The target was holo-[acyl-carrier-protein] synthase, the enzyme that attaches phosphopantetheine to acyl carrier protein. The site was a largely helical surface, rich in arginine and interspersed with hydrophobic side chains, and the binder was an antibody Fv.

Target sequence: MAIVGIGTDIVEIGRIEAVVSRSGDRLARRILSPDEWRQYQQHNQLVRFLAKRFAVKEAASKALGTGIRDGLAFTQFEVCNDALGKPSLRLFDQAVVLANRLGVTGMHVTLADERHYACATVIFER

Starting design: VH: QITLKESGPTLVKPTQTLTLTCTVSGFSLTESNVNWIRQPPGKALEWLGVIFKSGMKLYNAAFMSRLTITKDNSKNQVVLTMNNMDPVDTATYYCARTYTTKDNKLEVYWGQGTLVTVSS VL: DIQMTQSPSSLSASVGDRVTITCKASQDIYFLLAWYQQKPGKAPKLLIYDASIRATGVPDRFSGSGYGTDFTFTISSLQPEDIATYFCQQGWSLPLTFGQGTKLEIK

Structure prediction before any mutation:
Amino acid sequence: MAIVGIGTDIVEIGRIEAVVSRSGDRLARRILSPDEWRQYQQHNQLVRFLAKRFAVKEAASKALGTGIRDGLAFTQFEVCNDALGKPSLRLFDQAVVLANRLGVTGMHVTLADERHYACATVIFER
Amino acid sequence: QITLKESGPTLVKPTQTLTLTCTVSGFSLTESNVNWIRQPPGKALEWLGVIFKSGMKLYNAAFMSRLTITKDNSKNQVVLTMNNMDPVDTATYYCARTYTTKDNKLEVYWGQGTLVTVSS
Amino acid sequence: DIQMTQSPSSLSASVGDRVTITCKASQDIYFLLAWYQQKPGKAPKLLIYDASIRATGVPDRFSGSGYGTDFTFTISSLQPEDIATYFCQQGWSLPLTFGQGTKLEIK
């Protein structure tokens, strides 16, 4: 077992709120997977939900070593939670290609938020 | 057909208050956001603020103390009021509609703009 | 405030040339960048939004790329009607801010 990638991102929730205020659901449609989009539409804290997903996916893209570029998109990551609320990550398309290139066999996600910020860390291991 | 048209005085004296009206057609102010942007001659565009479909407002902090944006949905009008005008405020003033379509495309429609000159 | 710096400030090119304009943000703006075209005496026209998405009705020769702080706008084959000033604009942080513009002329 070896760590092949680590990424962290911190997002000011007020920034996400301002973007949503200017453009409605456009940010959400750009970053959320289909399943996350359905959860988002039913969520009672939309801005926080979106900020958390944004932070995780940005952290994941950093952990892959490229960031969002060269065919890698936010919708290629999906945040899932188990019965206890522990977050995990599913990958699709180019994100899978990059993870396989690194030999990834394990993924770890942690997420925290406070009044003003959401923070996420993603670790890929082989 | 979607249109926006800015109207108001073209000449204003220093210290006076500028009032510009954006009259819109082809869409409802209850469903779209309207921005005010200005462009000083030969310089970059400056965002002044936005009034949202909900009536909520956001302003550029640099102008916040002297800037007010209001609207009347039934009259299809968005109004910019800027107090204490100065020659540096000479610019072409635009209103612009921003709209996200059902298939998540951004559309931005600008008025033709109105030049406001501030001089004694 | 997030400053948007464009390069070059002006450029001259021939019809058919590939034209590249860059825009650098003073802070991370992720993908929230737009490109506008403004012809003399006219209001700006949106060409590209979210760094790389062409607005409706914009010809394929216009494209954009970038993420974070460094962004590129490209005209793949310059046409005579492309004489204009081009601006970038960030949409991440208030106040919304614009680049100073790149004036494009045809030789």
């Amino acid at each position: 077992m070896a760590i092949v990638g680590i990424g962290t991102d911190i997002v000011e929730i007020g920034r996400i709120e301002a973007v949503v205020s200017r453009s409605g659901d456009r940010l959400a449609r750009r970053i959320l997977s289909p399943d996350e989009w359905r959860q988002y539409q039913q969520h009672n804290q939309l801005v926080r939900f979106l900020a958390k997903r944004f932070a995780v996916k940005e952290a994941a893209s950093k952990a892959l070593g490229t960031g969002i570029r060269d065919g890698l998109a936010f919708t290629q990551f999906e945040v899932c939670n188990d019965a206890l609320g522990k977050p995990s990550l599913r990958l699709f398309d180019q994100a899978v290609v990059l993870a396989n290139r690194l030999g990834v066999t394990g993924m770890h996600v942690t997420l925290a938020d406070e009044r003003h910020y959401a923070c996420a860390t993603v670790i890929f291991e082989r | 057909q979607i249109t926006l048209k800015e109207s108001g005085p073209t000449l204003v004296k220093p210290t006076q208050t500028l009032t510009l009206t954006c009259t819109v057609s082809g869409f409802s102010l209850t469903e779209s956001n309207v921005n005010w942007i200005r462009q000083p001659p030969g310089k970059a565009l400056e965002w002044l603020g936005v009034i949202f479909k909900s009536g909520m407002k956001l302003y550029n902090a640099a102008f916040m103390s002297r800037l007010t944006i209001t609207k009347d949905n039934s009259k299809n009008q968005v109004v910019l009021t800027m107090n204490n005008m100065d020659p540096v405020d000479t610019a072409t003033y635009y209103c612009a509609r921003t709209y996200t379509t059902k298939d998540n495309k951004l559309e931005v429609y600008w008025g033709q703009g109105t030049l406001v000159t501030v001089s004694s | 405030d997030i400053q948007m710096t464009q390069s070059p400030s002006s450029l001259s090119a021939s019809v058919g040339d590939r034209v590249t304009i860059t825009c650098k943000a003073s802070q991370d703006i992720y993908f929230l960048l737009a490109w506008y075209q403004q012809k003399p005496g006219k209001a700006p026209k949106l060409l590209i939004y979210d760094a790389s998405i062409r607005a409706t009705g914009v010809p394929d020769r216009f494209s954009g790329s970038g993420y974070g702080t460094d962004f590129t706008f490209t005209i793949s084959s310059l046409q005579p009607e492309d004489i204009a000033t081009y601006f970038c604009q960030q949409g991440w942080s208030l106040p919304l801010t614009f680049g100073q513009g790149t004036k494009l002329e045809i030789k």

All structures were modelled, and each effect on binding was a computational judgement of the predicted interface, not a measurement. Residues were numbered sequentially along each chain, not by an antibody scheme. Each variant was built on and compared with the best design so far, termed the template.

Variant 1, light-chain Leu94 to Glu in CDR-L3, was predicted to be helpful. The leucine had rested against target Arg22, whereas the glutamate formed salt bridges with target Arg15 and Arg22. Charge pairing plausibly helped in this background, although contacts also shifted elsewhere: heavy-chain Thr100 gained a hydrogen bond to target Arg26, and light-chain Asp28 no longer lay near the similarly charged target Glu58. This variant became the template.

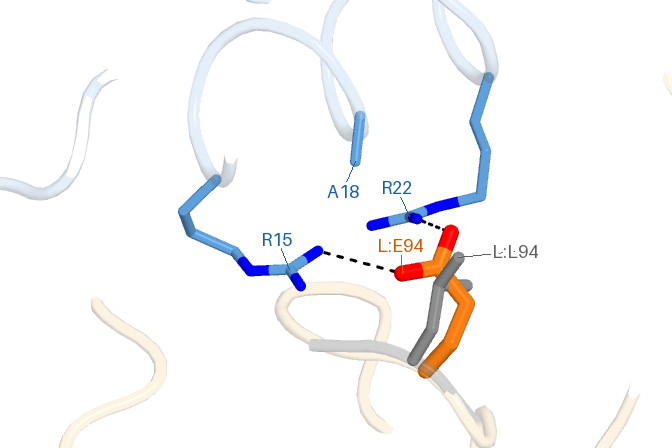
Light-chain Leu94 to Glu, with the old side chain in gray, the new one in orange, and target Arg15, Ala18 and Arg22 in blue. These views use one predicted model apiece and draw its polar contacts as dashes; a bond that most other predictions lack is treated as absent in the text.

In variant 2, light-chain Ser93 to Lys scored level with the template and was not kept. Both side chains at this CDR-L3 position lay against target Arg15, and the added positive charge found no acidic partner on the target.

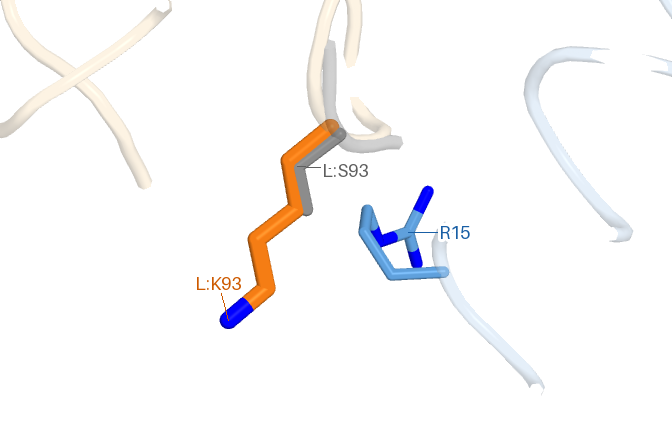
Light-chain Ser93 to Lys beside target Arg15.

Variant 3 combined heavy-chain Met56 to Asn with light-chain Trp92 to Lys and scored far below the template. Met56, in CDR-H2, had only grazed target Ser21. Trp92, in CDR-L3, had packed against target Arg15, Ile16, Val19 and Phe54 and made backbone hydrogen bonds to Arg15 and Arg22. The variant could not be placed reliably on the target, so its contacts were unknown. Replacing a large aromatic ring with a cation among hydrophobic and basic residues was a likely cost, but the substitutions were not separated.

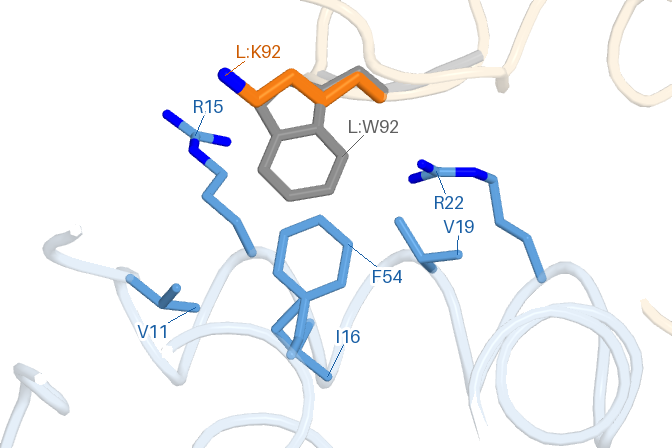
Light-chain Trp92 to Lys, with target Val11, Arg15, Ile16, Val19, Arg22 and Phe54.

At the same positions, heavy-chain Met56 to Lys and light-chain Trp92 to Glu (variant 4) were together predicted to be harmful. Lys56 made no lasting contact. Glu92 formed a salt bridge with target Arg15 but gave up the packing against Ile16, Val19 and Phe54, while light-chain Glu94 lost its own bridge to Arg15. The new charge pair apparently replaced an existing one at the expense of hydrophobic contact.

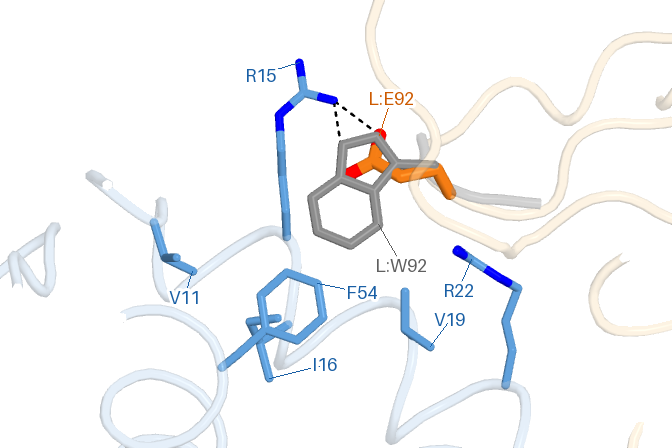
Light-chain Trp92 to Glu, with target Val11, Arg15, Ile16, Val19, Arg22 and Phe54.

Variant 5, heavy-chain Met56 to Arg with light-chain Pro95 to Ser, scored above the template. Arg56 hydrogen-bonded to target Ser21, which methionine had merely brushed, and Ser95 in CDR-L3 lightly touched target Arg22, where proline had made no stable contact. Heavy-chain Asn33 and light-chain Ser93 gained hydrogen bonds to target Arg22, as did light-chain Tyr30 to target Asp9, while some CDR-H3 contacts with target Arg26 and the bond from light-chain Gly91 to Arg22 disappeared. A long hydrogen-bond donor, a loop freed from proline, or both may have been responsible. Both substitutions joined Glu94 in the template.

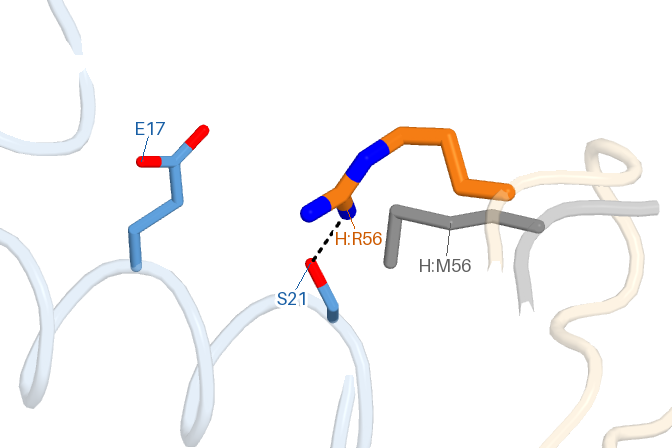
Heavy-chain Met56 to Arg near target Glu17 and Ser21.

Light-chain Phe31 to Leu and Trp92 to Tyr, paired in variant 6, scored below the new template. Phe31 in CDR-L1 had lain against target Leu27, Arg30 and Phe74, but leucine scarcely reached Phe74. Tyr92 retained target Arg15 and lost Val11, Ile16, Val19 and Phe54. Both smaller side chains covered less nonpolar surface, and either could have caused the decline.

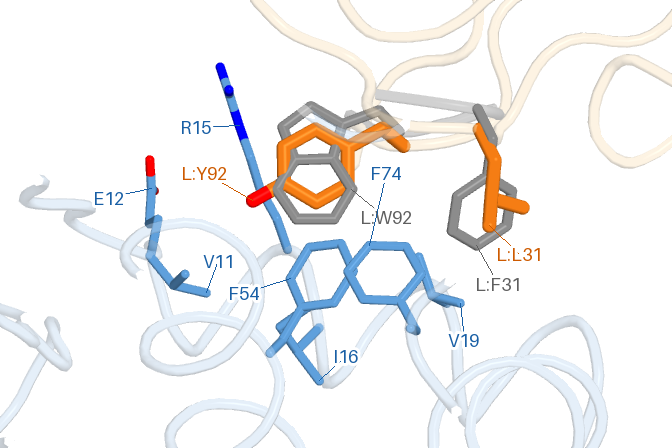
Light-chain Trp92 to Tyr and Phe31 to Leu, with target Val11, Glu12, Arg15, Ile16, Val19, Phe54 and Phe74.

Variant 7 carried light-chain Ile53 to Thr and Glu94 to Arg and was predicted to be harmless, though no better, so the template stood. Thr53 in CDR-L2 lost a marginal contact with target Arg30. In this template Glu94 no longer showed its salt bridges, only a backbone hydrogen bond to target Arg22, and arginine preserved that bond. This probably explained why charge reversal was tolerated.

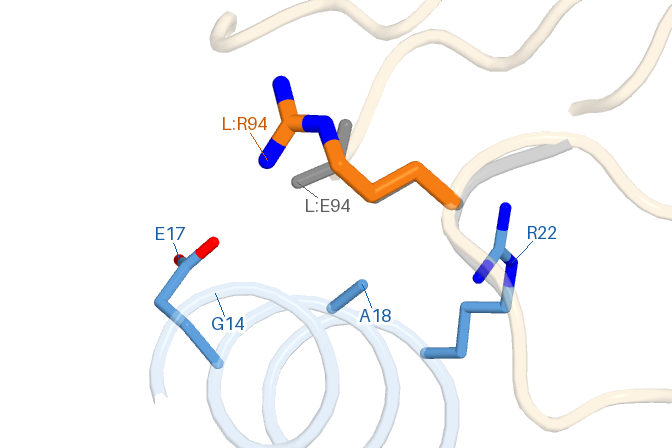
Light-chain Glu94 to Arg, with target Gly14, Glu17, Ala18 and Arg22.

With heavy-chain Asn33 to Tyr and Leu58 to Tyr, variant 8 scored below the template. Asn33 in CDR-H1 had hydrogen-bonded to the backbone of target Ser21 and Arg22, whereas tyrosine only leaned on those residues. Tyr58 in CDR-H2 made fuller contact with target Ala18 than leucine had. Hydrogen bonds from heavy-chain Arg56 to target Ser21 and heavy-chain Thr100 to target Arg26 were also lost, suggesting that added bulk disturbed a polar network.

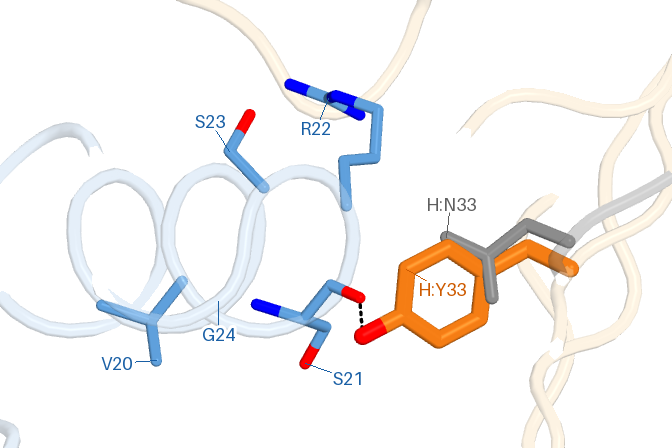
Heavy-chain Asn33 to Tyr alongside target Val20, Ser21, Arg22, Ser23 and Gly24.

Variant 9 paired heavy-chain Asn33 to Tyr with light-chain Gly91 to Phe and was predicted to be harmful. Tyr33 kept a hydrogen bond to the backbone of target Arg22 but not Ser21, and Phe91 in CDR-L3, like glycine, made only glancing contacts. The same Arg56 and Thr100 bonds vanished as in variant 8, although Arg56 gained a salt bridge with target Glu17. The recurrence implicated Tyr33, but it was never tested alone.

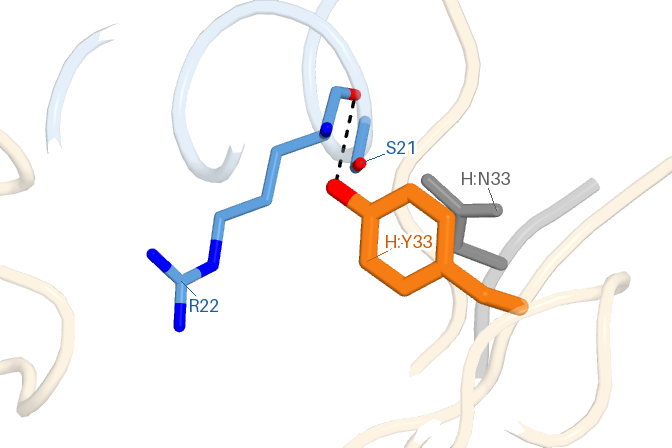
Heavy-chain Asn33 to Tyr beside target Ser21 and Arg22.

In variant 10, light-chain Ser93 to Glu and Glu94 to Trp together scored below the template. Both positions kept their backbone hydrogen bonds to target Arg22, while Glu93 added a salt bridge with target Arg15 and Trp94 settled against Arg15 and Ala18. These local gains did not explain the outcome. The loss of hydrogen bonds from heavy-chain Asn33 to target Arg22 and light-chain Tyr30 to target Asp9 may have contributed.

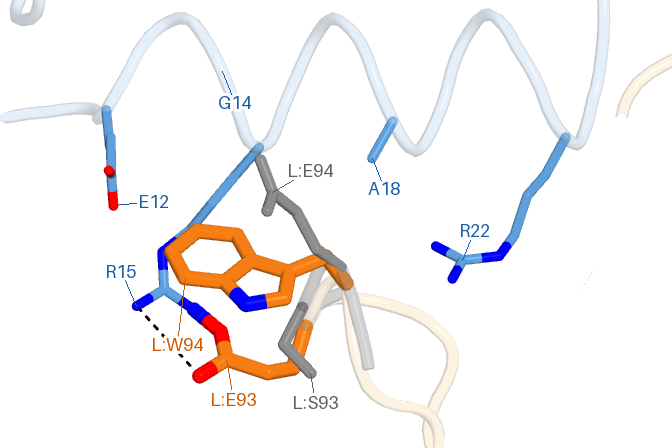
Light-chain Glu94 to Trp and Ser93 to Glu, with target Glu12, Gly14, Arg15, Ala18 and Arg22.

Heavy-chain Thr100 to Val with light-chain Trp92 to Gln (variant 11) was predicted to be very harmful. Thr100 in CDR-H3 had hydrogen-bonded to target Arg26 and the backbone of Ser23. Valine, similar in shape but lacking the hydroxyl, touched both without bonding. Gln92 kept only target Arg15 from the patch that tryptophan had covered. The polar and hydrophobic losses may have compounded each other.

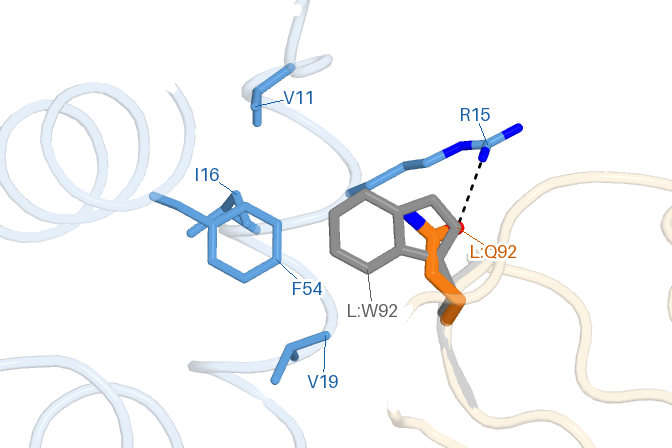
Light-chain Trp92 to Gln, with target Val11, Arg15, Ile16, Val19 and Phe54.

Variant 12, light-chain Ser95 to Thr, scored about the same as the template and was not adopted. Only a faint contact with target Arg22 was lost, consistent with this side chain contributing little directly.

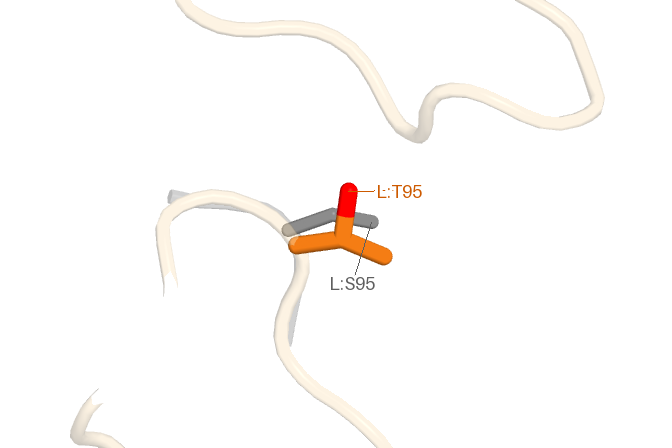
Light-chain Ser95 to Thr, with no target residue near enough to be drawn.

Light-chain Phe31 to Tyr and Ser95 to Glu, in variant 13, were predicted to be neutral, leaving the template unchanged. Tyr31 held target Arg30 and Phe74, though not Leu27, and Glu95 only skimmed target Arg22, as serine had. The retained aromatic ring seemed to preserve enough packing.

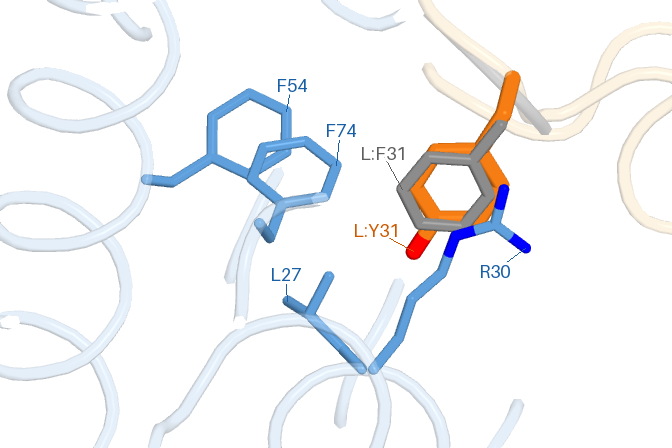
Light-chain Phe31 to Tyr, with target Leu27, Arg30, Phe54 and Phe74.

Variant 14 combined light-chain Phe31 to Tyr with Leu32 to Val and scored on a par with the template, which was retained. Here Tyr31 matched the contacts of phenylalanine with target Leu27, Arg30 and Phe74. The shorter Val32 no longer reached target Val19, and heavy-chain Asn33 lost its bond to target Arg22. These losses were either minor or offset by a new salt bridge between heavy-chain Arg56 and target Glu17.

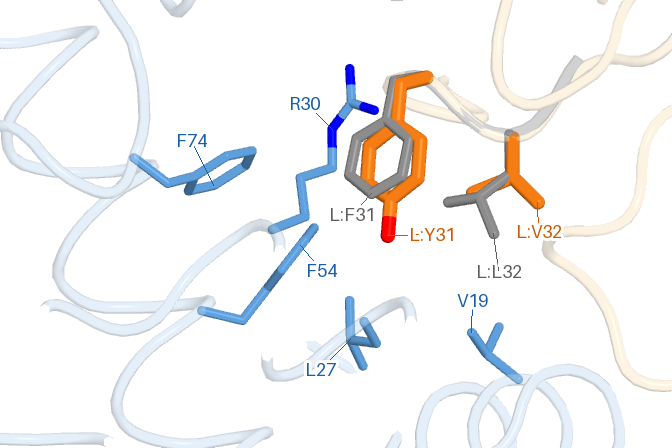
Light-chain Phe31 to Tyr and Leu32 to Val, with target Val19, Leu27, Arg30, Phe54 and Phe74.

The best design overall was variant 5, carrying heavy-chain Met56 to Arg and light-chain Leu94 to Glu and Pro95 to Ser. It scored far above the starting design, and its interface was predicted with confidence.

Final design: VH: QITLKESGPTLVKPTQTLTLTCTVSGFSLTESNVNWIRQPPGKALEWLGVIFKSGRKLYNAAFMSRLTITKDNSKNQVVLTMNNMDPVDTATYYCARTYTTKDNKLEVYWGQGTLVTVSS VL: DIQMTQSPSSLSASVGDRVTITCKASQDIYFLLAWYQQKPGKAPKLLIYDASIRATGVPDRFSGSGYGTDFTFTISSLQPEDIATYFCQQGWSESLTFGQGTKLEIK

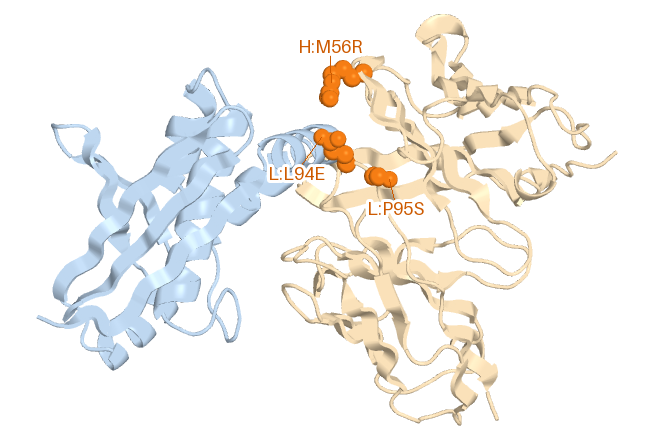
The final complex, with the target in pale blue, the binder in pale orange, and side chains that differ from the start as orange spheres.

Taken together, the predictions favored aromatic packing from the light chain and hydrogen bonding from the heavy chain. Light-chain Trp92 covered target Val11, Ile16, Val19 and Phe54, and either Phe or Tyr suited light-chain position 31, against target Arg30 and Phe74. Light-chain Tyr30, Asp50 and Tyr67 also engaged the target but were never varied. Along target Ser21 to Arg26, the favored design used compact polar side chains, heavy-chain Asn33 and Thr100, together with heavy-chain Arg56, whose effect was not separated from that of light-chain Ser95. Glu was preferred to Leu at light-chain position 94, although its charge later appeared dispensable, and position 95 accepted Ser, Thr or Glu. On evidence from paired substitutions, the predictions argued against replacing light-chain Trp92, shrinking light-chain Phe31, enlarging heavy-chain Asn33 or removing the hydroxyl of heavy-chain Thr100, and against gaining salt bridges to target Arg15 at the cost of existing packing or hydrogen bonds.